# Minibinder variants against an SMI1/KNR4 family protein

The target is an SMI1/KNR4 family protein from Vibrionaceae.

Target sequence: MLDKDQILLQLFYREIKETSIIDKSALDGGEFVDNEYKKWLATKREFQLPEIYDAHWIKSCTAGYITELIFTKNGSLTEFTLFDRLKTVGHWVLDDGLLYVSIFKGENQYDFVIVANSSVNIHSAIEYKNDELHSYLKLAQTRV

Starting binder sequence: SEKEEEAQQILEQLLELKQEVLTWIKFIEKIEEKGGPDTKKRAERLKEKLQELLQEIEEKIEQQ

Folding the sequences together gives this model.
């Protein structure tokens, strides 16, 4: 499992460099990466626990499918498709300002870590399917 | 300045997010056209929230 610094840097490369996951040794590289990373990091913030539950979330993947997420206070979550009301379940944890999510659909497990945007409540994550890099997500945090 | 550089990064992010929200609205409109009454109602509510978010994004872009 990636630590917080690795999660942030992996997301940075996907959002700014449009490249694959890089290892930790490459992250200690040149000055240009550090400057762009610092600017990018300034656009992010930490989640606070009360904002996560009691909010209506929209998740979008690169394939264009949109689902709704409902986070409950007890650490569970439910995902709904918009048109056929199919329901999947999962779990979440807020840790050090990052929102960790696991969703179970049939034999598949999807895992992602949501990083908060400071300027608007549309956030992002890199999703793994069965421990393999799967997709880049956008998640809108809306009010009821 | 450092503040100006952060503002430029925020602007670029806002432009990208605007396009994402527009794509979401378009996708929901397709579902709305094909759905039954309950699906249309849910799609309309969600579209209203996304339009509010789009307006917020556009206002923040204007502030840059």
């Amino acid at each position: 499992m990636l630590d917080k610094d690795q999660i942030l840097l992996q997301l940075f490369y996907r959002e700014i460099k449009e490249t694959s996951i890089i290892d930790k040794s490459a992250l200690d590289g040149g000055e240009f990466v550090d400057n762009e990373y610092k600017k990018w990091l300034a656009t992010k913030r930490e989640f606070q626990l009360p904002e996560i539950y009691d909010a209506h979330w929209i998740k979008s993947c690169t394939a264009g499918y949109i689902t709704e997420l409902i986070f409950t206070k007890n650490g569970s979550l439910t995902e709904f498709t918009l048109f056929d009301r199919l329901k999947t379940v999962g779990h979440w944890v807020l840790d050090d300002g990052l929102l960790y999510v696991s969703i179970f659909k049939g034999e598949n497990q999807y895992d992602f870590v949501i990083v908060a945007n400071s300027s608007v409540n549309i956030h992002s994550a890199i999703e793994y399917k069965n421990d393999e890099l799967h997709s880049y997500l956008k998640l809108a945090q809306t009010r009821v | 300045s450092e503040k100006e550089e952060e503002a430029q990064q925020i602007l670029e992010q806002l432009l990208e997010l605007k396009q994402e929200v527009l794509t979401w609205i378009k996708f929901i409109e397709k579902i709305e056209e094909k759905g039954g009454p309950d699906t249309k109602k849910r799609a309309e509510r969600l579209k209203e929230k996304l339009q509010e978010l789009l307006q917020e994004i556009e206002e923040k872009i204007e502030q840059q």

All structures and binding outcomes here are computed rather than measured, and only experiments could confirm them.

## The central surface around target Ile58, Ser60 and Ile66

In the starting design, Phe27 on binder helix 1 lies against target Gly64, Tyr65 and Ile66, while Leu50 on helix 2 meets target Ile58. What do F27L and L50D do together?

Prediction: The modelled interface deteriorates, so the start remains the running best. Leu27 loses target Tyr65 and Asp50 hardly reaches Ile58, although binder Glu56 gains a salt bridge to target Arg143. A carboxylate probably suits the nonpolar Ile58 poorly, but either mutation could be responsible.

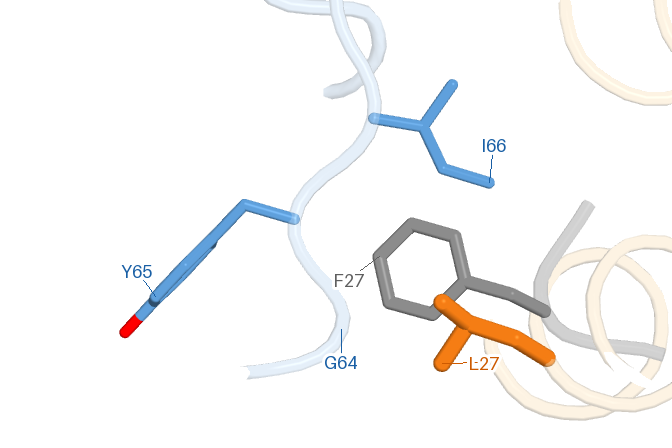
F27L beside target Gly64, Tyr65 and Ile66, with the old side chain gray, the new one orange and target residues blue. Only one of the repeated predictions is pictured each time, with dashes for its possible hydrogen bonds; the text goes by what most predictions agree on, which may be fewer bonds.

Leu14 on binder helix 1 only grazes target Ser119 and Val120. How does L14I compare?

Prediction: Affinity is expected to stay about the same, and Leu14 is retained. Isoleucine sits more closely against both loop residues, but binder Phe27 loses target Gly64 and binder Arg42 loses its packing against target Arg85. The changes may cancel.

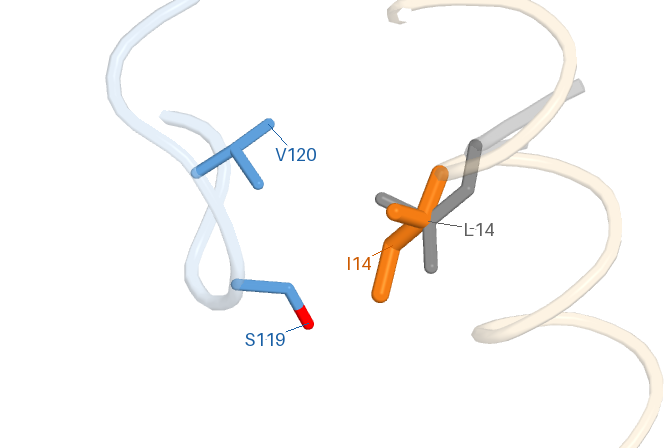
L14I beside target Ser119 and Val120.

Binder Trp24, on helix 1, hydrogen-bonds to target Ser60 and also touches Ile66, Lys138 and Ala140. Binder Lys49, on helix 2, bonds to the backbone of target Arg143. What follows from W24D with K49W?

Prediction: This is expected to be a far weaker binder, and both mutations are dropped. The complex cannot be modelled reliably, so new contacts are unknown. Placing a charge where a large ring packed is a plausible cause, but the bulk added at position 49 could also matter.

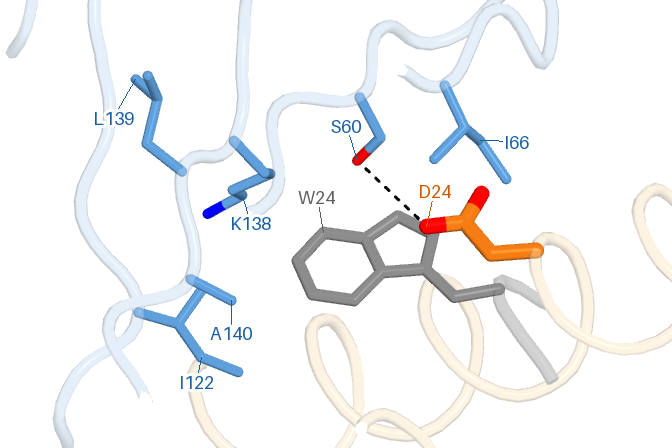
W24D among target Ser60, Ile66, Lys138 and Ala140.

Glu16 on binder helix 1 has no consistent partner, whereas binder Leu50 rests on target Ile58. How does a design with E16M and L50Y fare?

Prediction: Computed affinity falls sharply, and the start stays the running best. No dependable binding arrangement emerges. Tyrosine may be too large or too polar beside target Ile58, though neither replacement of Leu50 is tested alone.

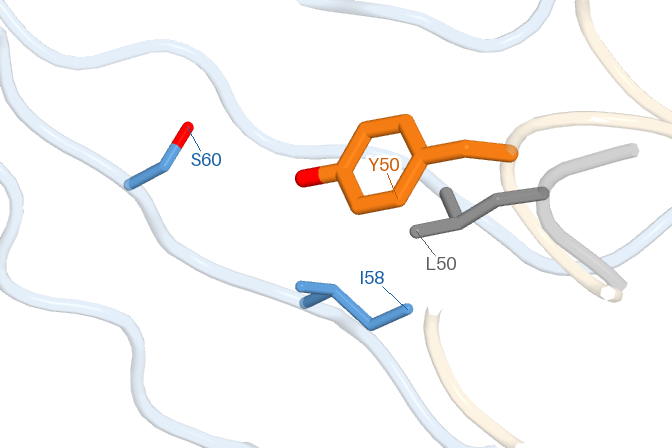
L50Y near target Ile58 and Ser60.

## The patch at target Ile122

Binder Leu17, on helix 1, leans against target Ile122. What happens when L17G removes its side chain?

Prediction: The modelled interface improves, and this design becomes the running best. Gly17 scarcely contacts Ile122, but binder Trp24 now reaches it, while binder Gln13 and Ile28 pack against target Thr43 and Leu82, respectively. Glycine usually destabilizes helices, but removing bulk here may let the helix settle closer.

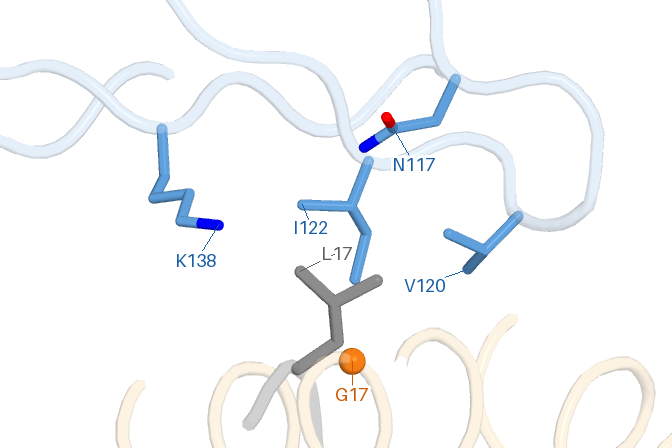
L17G near target Asn117, Val120, Ile122 and Lys138.

From helix 2, binder Leu53 also touches target Ile122. What is the effect of L53M?

Prediction: Computed affinity hardly moves, so Leu53 stays. Methionine additionally reaches target Asn121, Ala140 and Thr142, but binder Gln13 loses a hydrogen bond to target Thr43 and binder Ile28 leaves target Leu82. Losses elsewhere may offset the wider local packing.

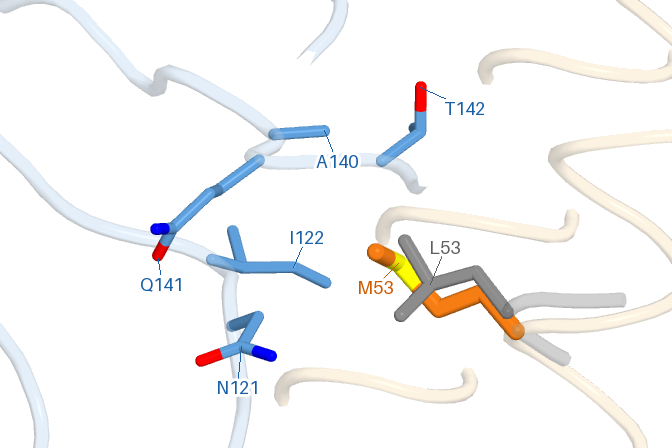
L53M among target Asn121, Ile122, Ala140 and Thr142.

## The strand at target His56

Arg45 on binder helix 2 makes no lasting contact with the target. What does R45F change?

Prediction: The design is expected to be a stronger binder, and R45F joins L17G in the running best. Phe45 lies against target His56, binder Arg42 gains a salt bridge to target Glu68, and binder Thr39 replaces Arg42 in bonding to the backbone of target Leu82. Packing between the rings plausibly steadies this stretch of helix 2.

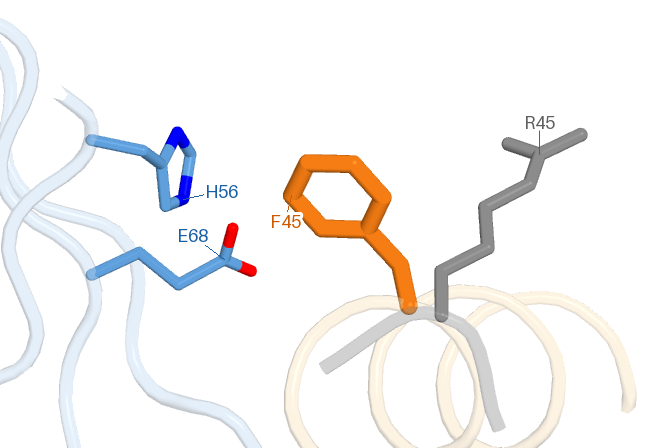
R45F beside target His56 and Glu68.

With binder Phe45 resting on target His56, how does a different ring, F45H, perform?

Prediction: The modelled interface deteriorates greatly, and Phe45 is kept. His45 only brushes target His56, binder Thr39 loses its hold on target Leu82, and binder Gln9 loses its backbone bond to target Lys39. Despite some gains along helix 1, the smaller, more polar ring seems a poor substitute.

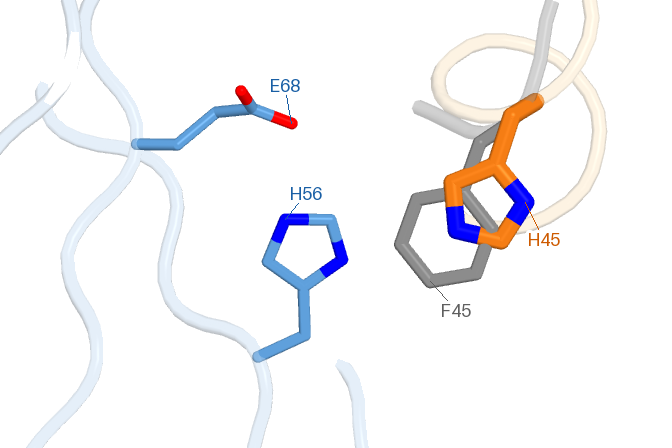
F45H beside target His56 and Glu68.

Binder Phe45 meets target His56, and Lys60, farther along helix 2, hydrogen-bonds to the backbone of target Ser119. What results from F45Y with K60I?

Prediction: Expected affinity falls steeply, and neither mutation is kept. Tyr45 still touches target His56, but Ile60 loses the hydrogen bond and binder Thr39 again parts from target Leu82. The added hydroxyl, the missing lysine or both could be responsible.

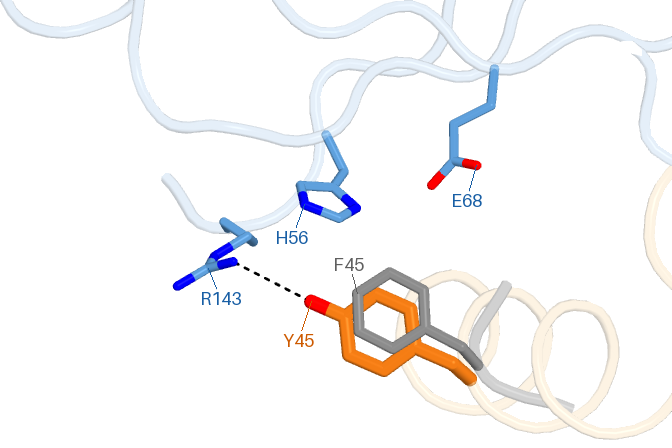
F45Y near target His56, Glu68 and Arg143.

## Helix 1 along target Thr43, Val120 and Lys138

Binder Gln13 packs against target Thr43 and hydrogen-bonds to it. Does Q13T make a difference?

Prediction: The design is expected to bind about equally well, and Gln13 stays. The shorter threonine gives up Thr43 and merely skims target Val120, suggesting that the glutamine's contacts bring little net benefit.

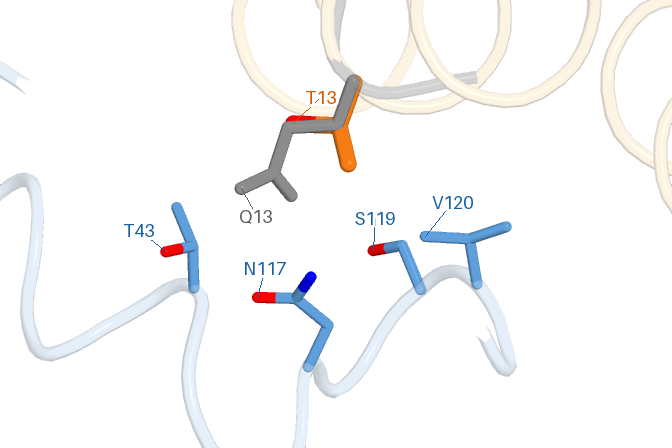
Q13T near target Thr43, Asn117, Ser119 and Val120.

Binder Gly17 makes only marginal contact with target Ile122. How does G17I fare?

Prediction: Computed affinity falls, so Gly17 remains. Ile17 packs against target Val120 and Ile122, but binder Trp24 trades Ile122 for target Ile58 and Leu139, and binder Gln9 loses target Lys39 and Thr43. Since leucine and isoleucine both trail glycine, bulk here probably disturbs how the helix sits.

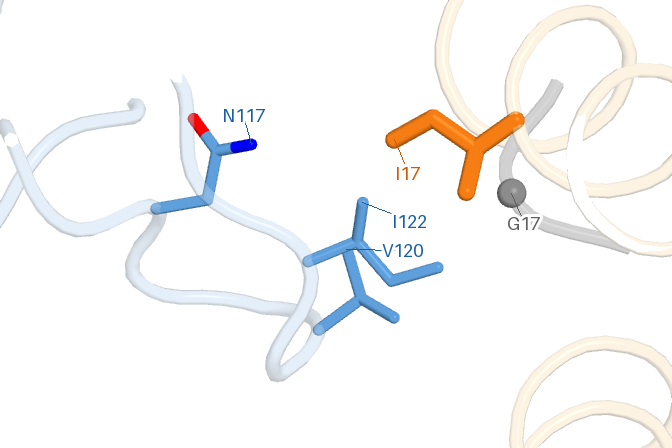
G17I near target Asn117, Val120 and Ile122.

Binder Glu20 forms a salt bridge with target Lys138, while binder Trp24 bonds to target Ser60 and touches Ile122, Lys138 and Ala140. What do E20D and W24M do together?

Prediction: Expected affinity rises, and both mutations enter the running best. Asp20 keeps the salt bridge and adds target Ile122. Met24 lacks the hydrogen bond but fits against target Ser60, Lys138, Leu139 and Ala140. Binder Val21 and Phe27 gain target Ile122 and Ile66, respectively, while binder Glu5 and Lys60 lose polar contacts. Smaller side chains may allow a closer fit, but neither mutation can be credited alone.

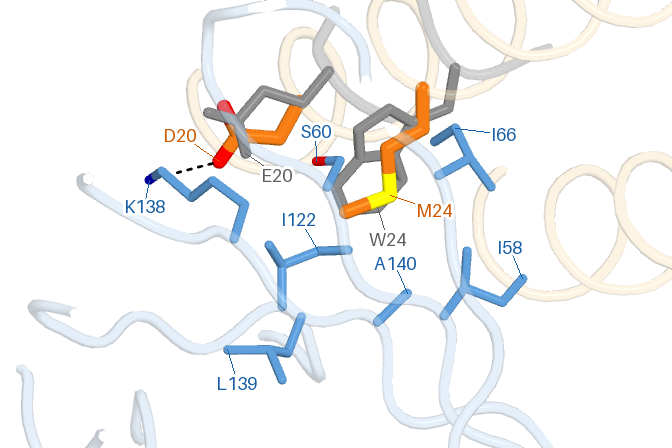
W24M and E20D among target Ser60, Ile122, Lys138, Leu139 and Ala140.

## The loop at target Leu82

Ala43 on binder helix 2 sits against target Leu82. What is the effect of A43M?

Prediction: This is expected to be a weaker binder, so Ala43 is retained. Methionine still touches Leu82, but binder Thr39 loses its packing and backbone bond there, and binder Ile31 leaves target Ile66. The longer side chain may crowd the loop, outweighing contacts gained by binder Met24 and Lys60.

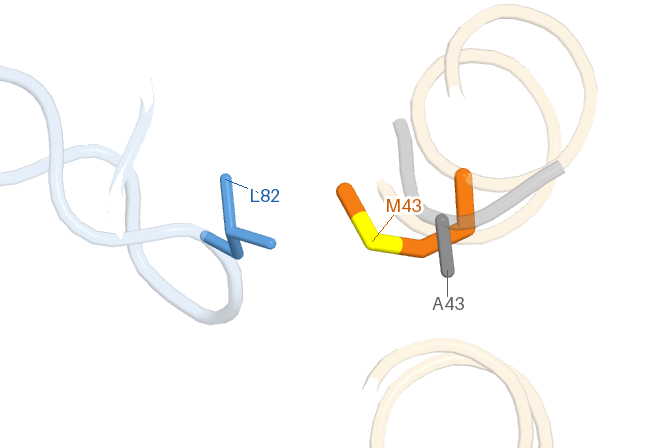
A43M beside target Leu82.

Neighbouring binder Arg42 touches target Leu82 and forms a salt bridge with Glu68, but also lies against the target's positively charged Arg85. How does R42H compare?

Prediction: Computed affinity is essentially level, and Arg42 stays. His42 keeps only the packing against Arg85, and binder Thr39 loses its bond to target Leu82. Relief from charge repulsion may balance the lost attractions.

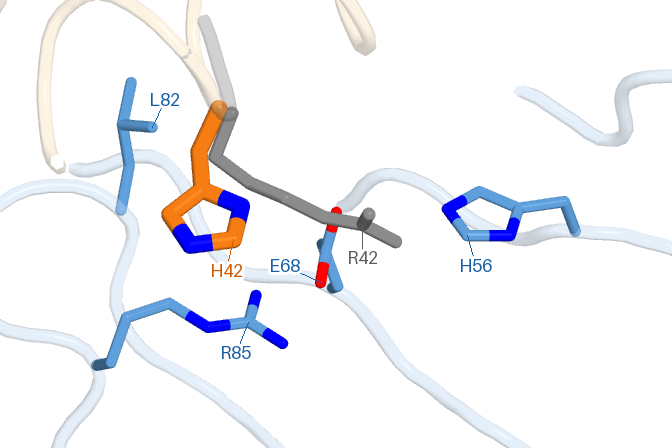
R42H among target His56, Glu68, Leu82 and Arg85.

## Side chains facing target Lys138 and Val120

Binder Asp20 touches target Ile122 and pairs its charge with target Lys138. What happens with the uncharged D20M?

Prediction: The modelled interface is about as good as before, and Asp20 is kept. Methionine contacts both residues without a salt bridge, so the charge pair appears dispensable, perhaps because nonpolar packing compensates.

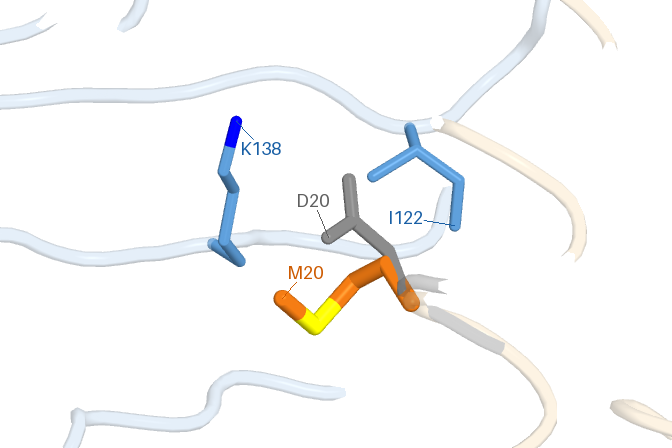
D20M beside target Ile122 and Lys138.

Ile57 on binder helix 2 rests against target Val120. What does its isomer do in I57L?

Prediction: Expected affinity holds steady, leaving the running best unchanged. Leucine keeps the same partner, which suggests that this hydrophobic contact tolerates either branching pattern.

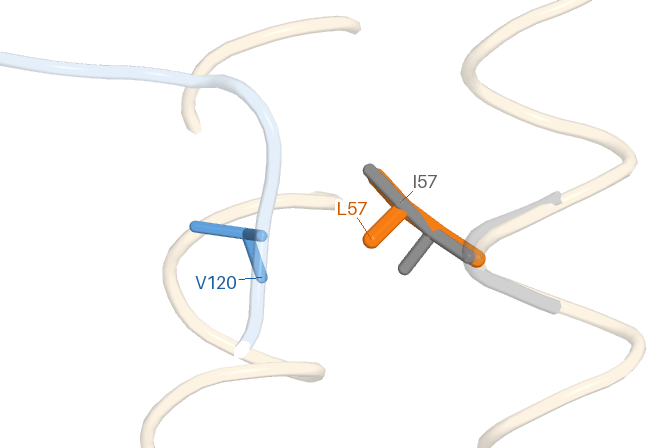
I57L beside target Val120.

## The surface around target Gly64 and Ile66

Binder Gln13 now touches target Thr43 and hydrogen-bonds to Ser119, while binder Phe27 covers target Gly64 and Ile66. What follows from Q13G with F27W?

Prediction: The design is expected to be a comparable binder, and neither mutation is carried forward. Trp27 extends to target Ser60, Cys61 and Thr62, but Gly13 only grazes target Val120, and binder Arg42 loses packing against target Glu68 and Leu82. The mutations may offset each other, or each may matter little.

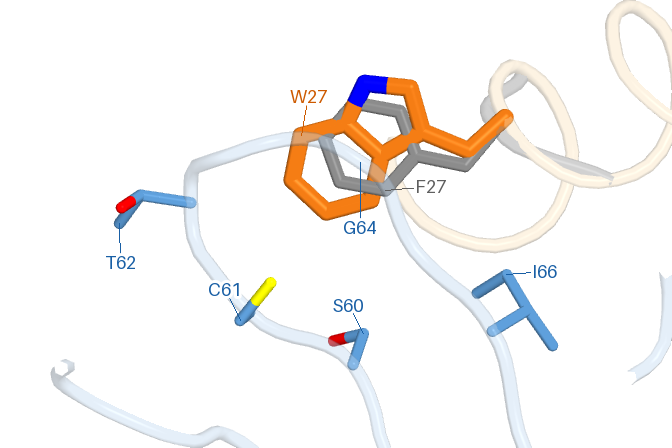
F27W among target Ser60, Cys61, Thr62, Gly64 and Ile66.

Ile31 on binder helix 1 nestles among target Ile66, Leu82 and Phe83. What does shortening it with I31V do?

Prediction: Computed affinity is much the same, and Ile31 stays. Valine loses Ile66 but retains Leu82 and Phe83, which seem to provide enough packing here.

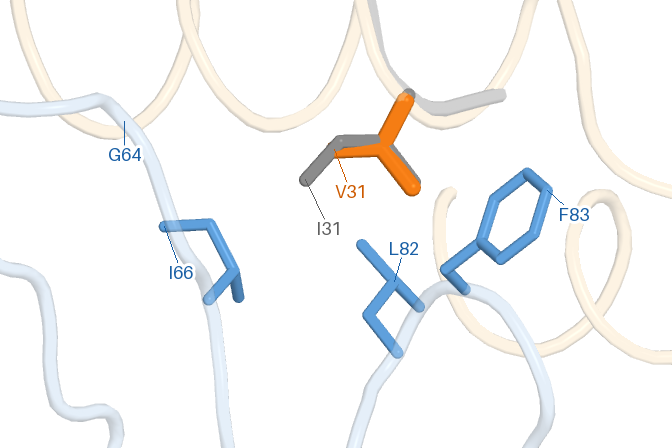
I31V near target Gly64, Ile66, Leu82 and Phe83.

## The whole interface

The best design overall carries L17G, E20D, W24M and R45F, and is expected to be a far stronger binder than the start.

Its sequence: SEKEEEAQQILEQLLEGKQDVLTMIKFIEKIEEKGGPDTKKRAEFLKEKLQELLQEIEEKIEQQ

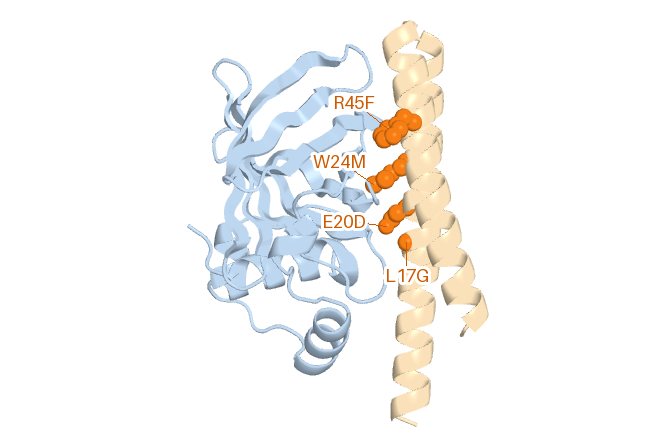
The final complex, with the target pale blue, the binder pale orange and side chains that differ from the start as orange spheres.

On binder helix 1, the predictions favor glycine at position 17, facing target Ile122, and the combination of Asp20 and Met24 near target Lys138, although methionine serves about equally at 20. Hydrophobic residues at 27, 28 and 31 cover target Ile66, Leu82 and Phe83, with valine tolerated at 31.

On helix 2, they favor phenylalanine at 45 against target His56 and a small residue at 43, with binder Thr39 bonding to the backbone of target Leu82 and Phe83. Nonpolar side chains at 50, 53 and 57 meet target Ile58, Ile122 and Val120, respectively.

The predictions argue against leucine or isoleucine at 17, methionine at 43 and histidine at 45. Aspartate at 24, aspartate or tyrosine at 50 and tyrosine at 45 also warrant caution, though each appears only with a second mutation that may share the blame. Overall, the modelled target favors side chains that fit without displacing their neighbours' contacts.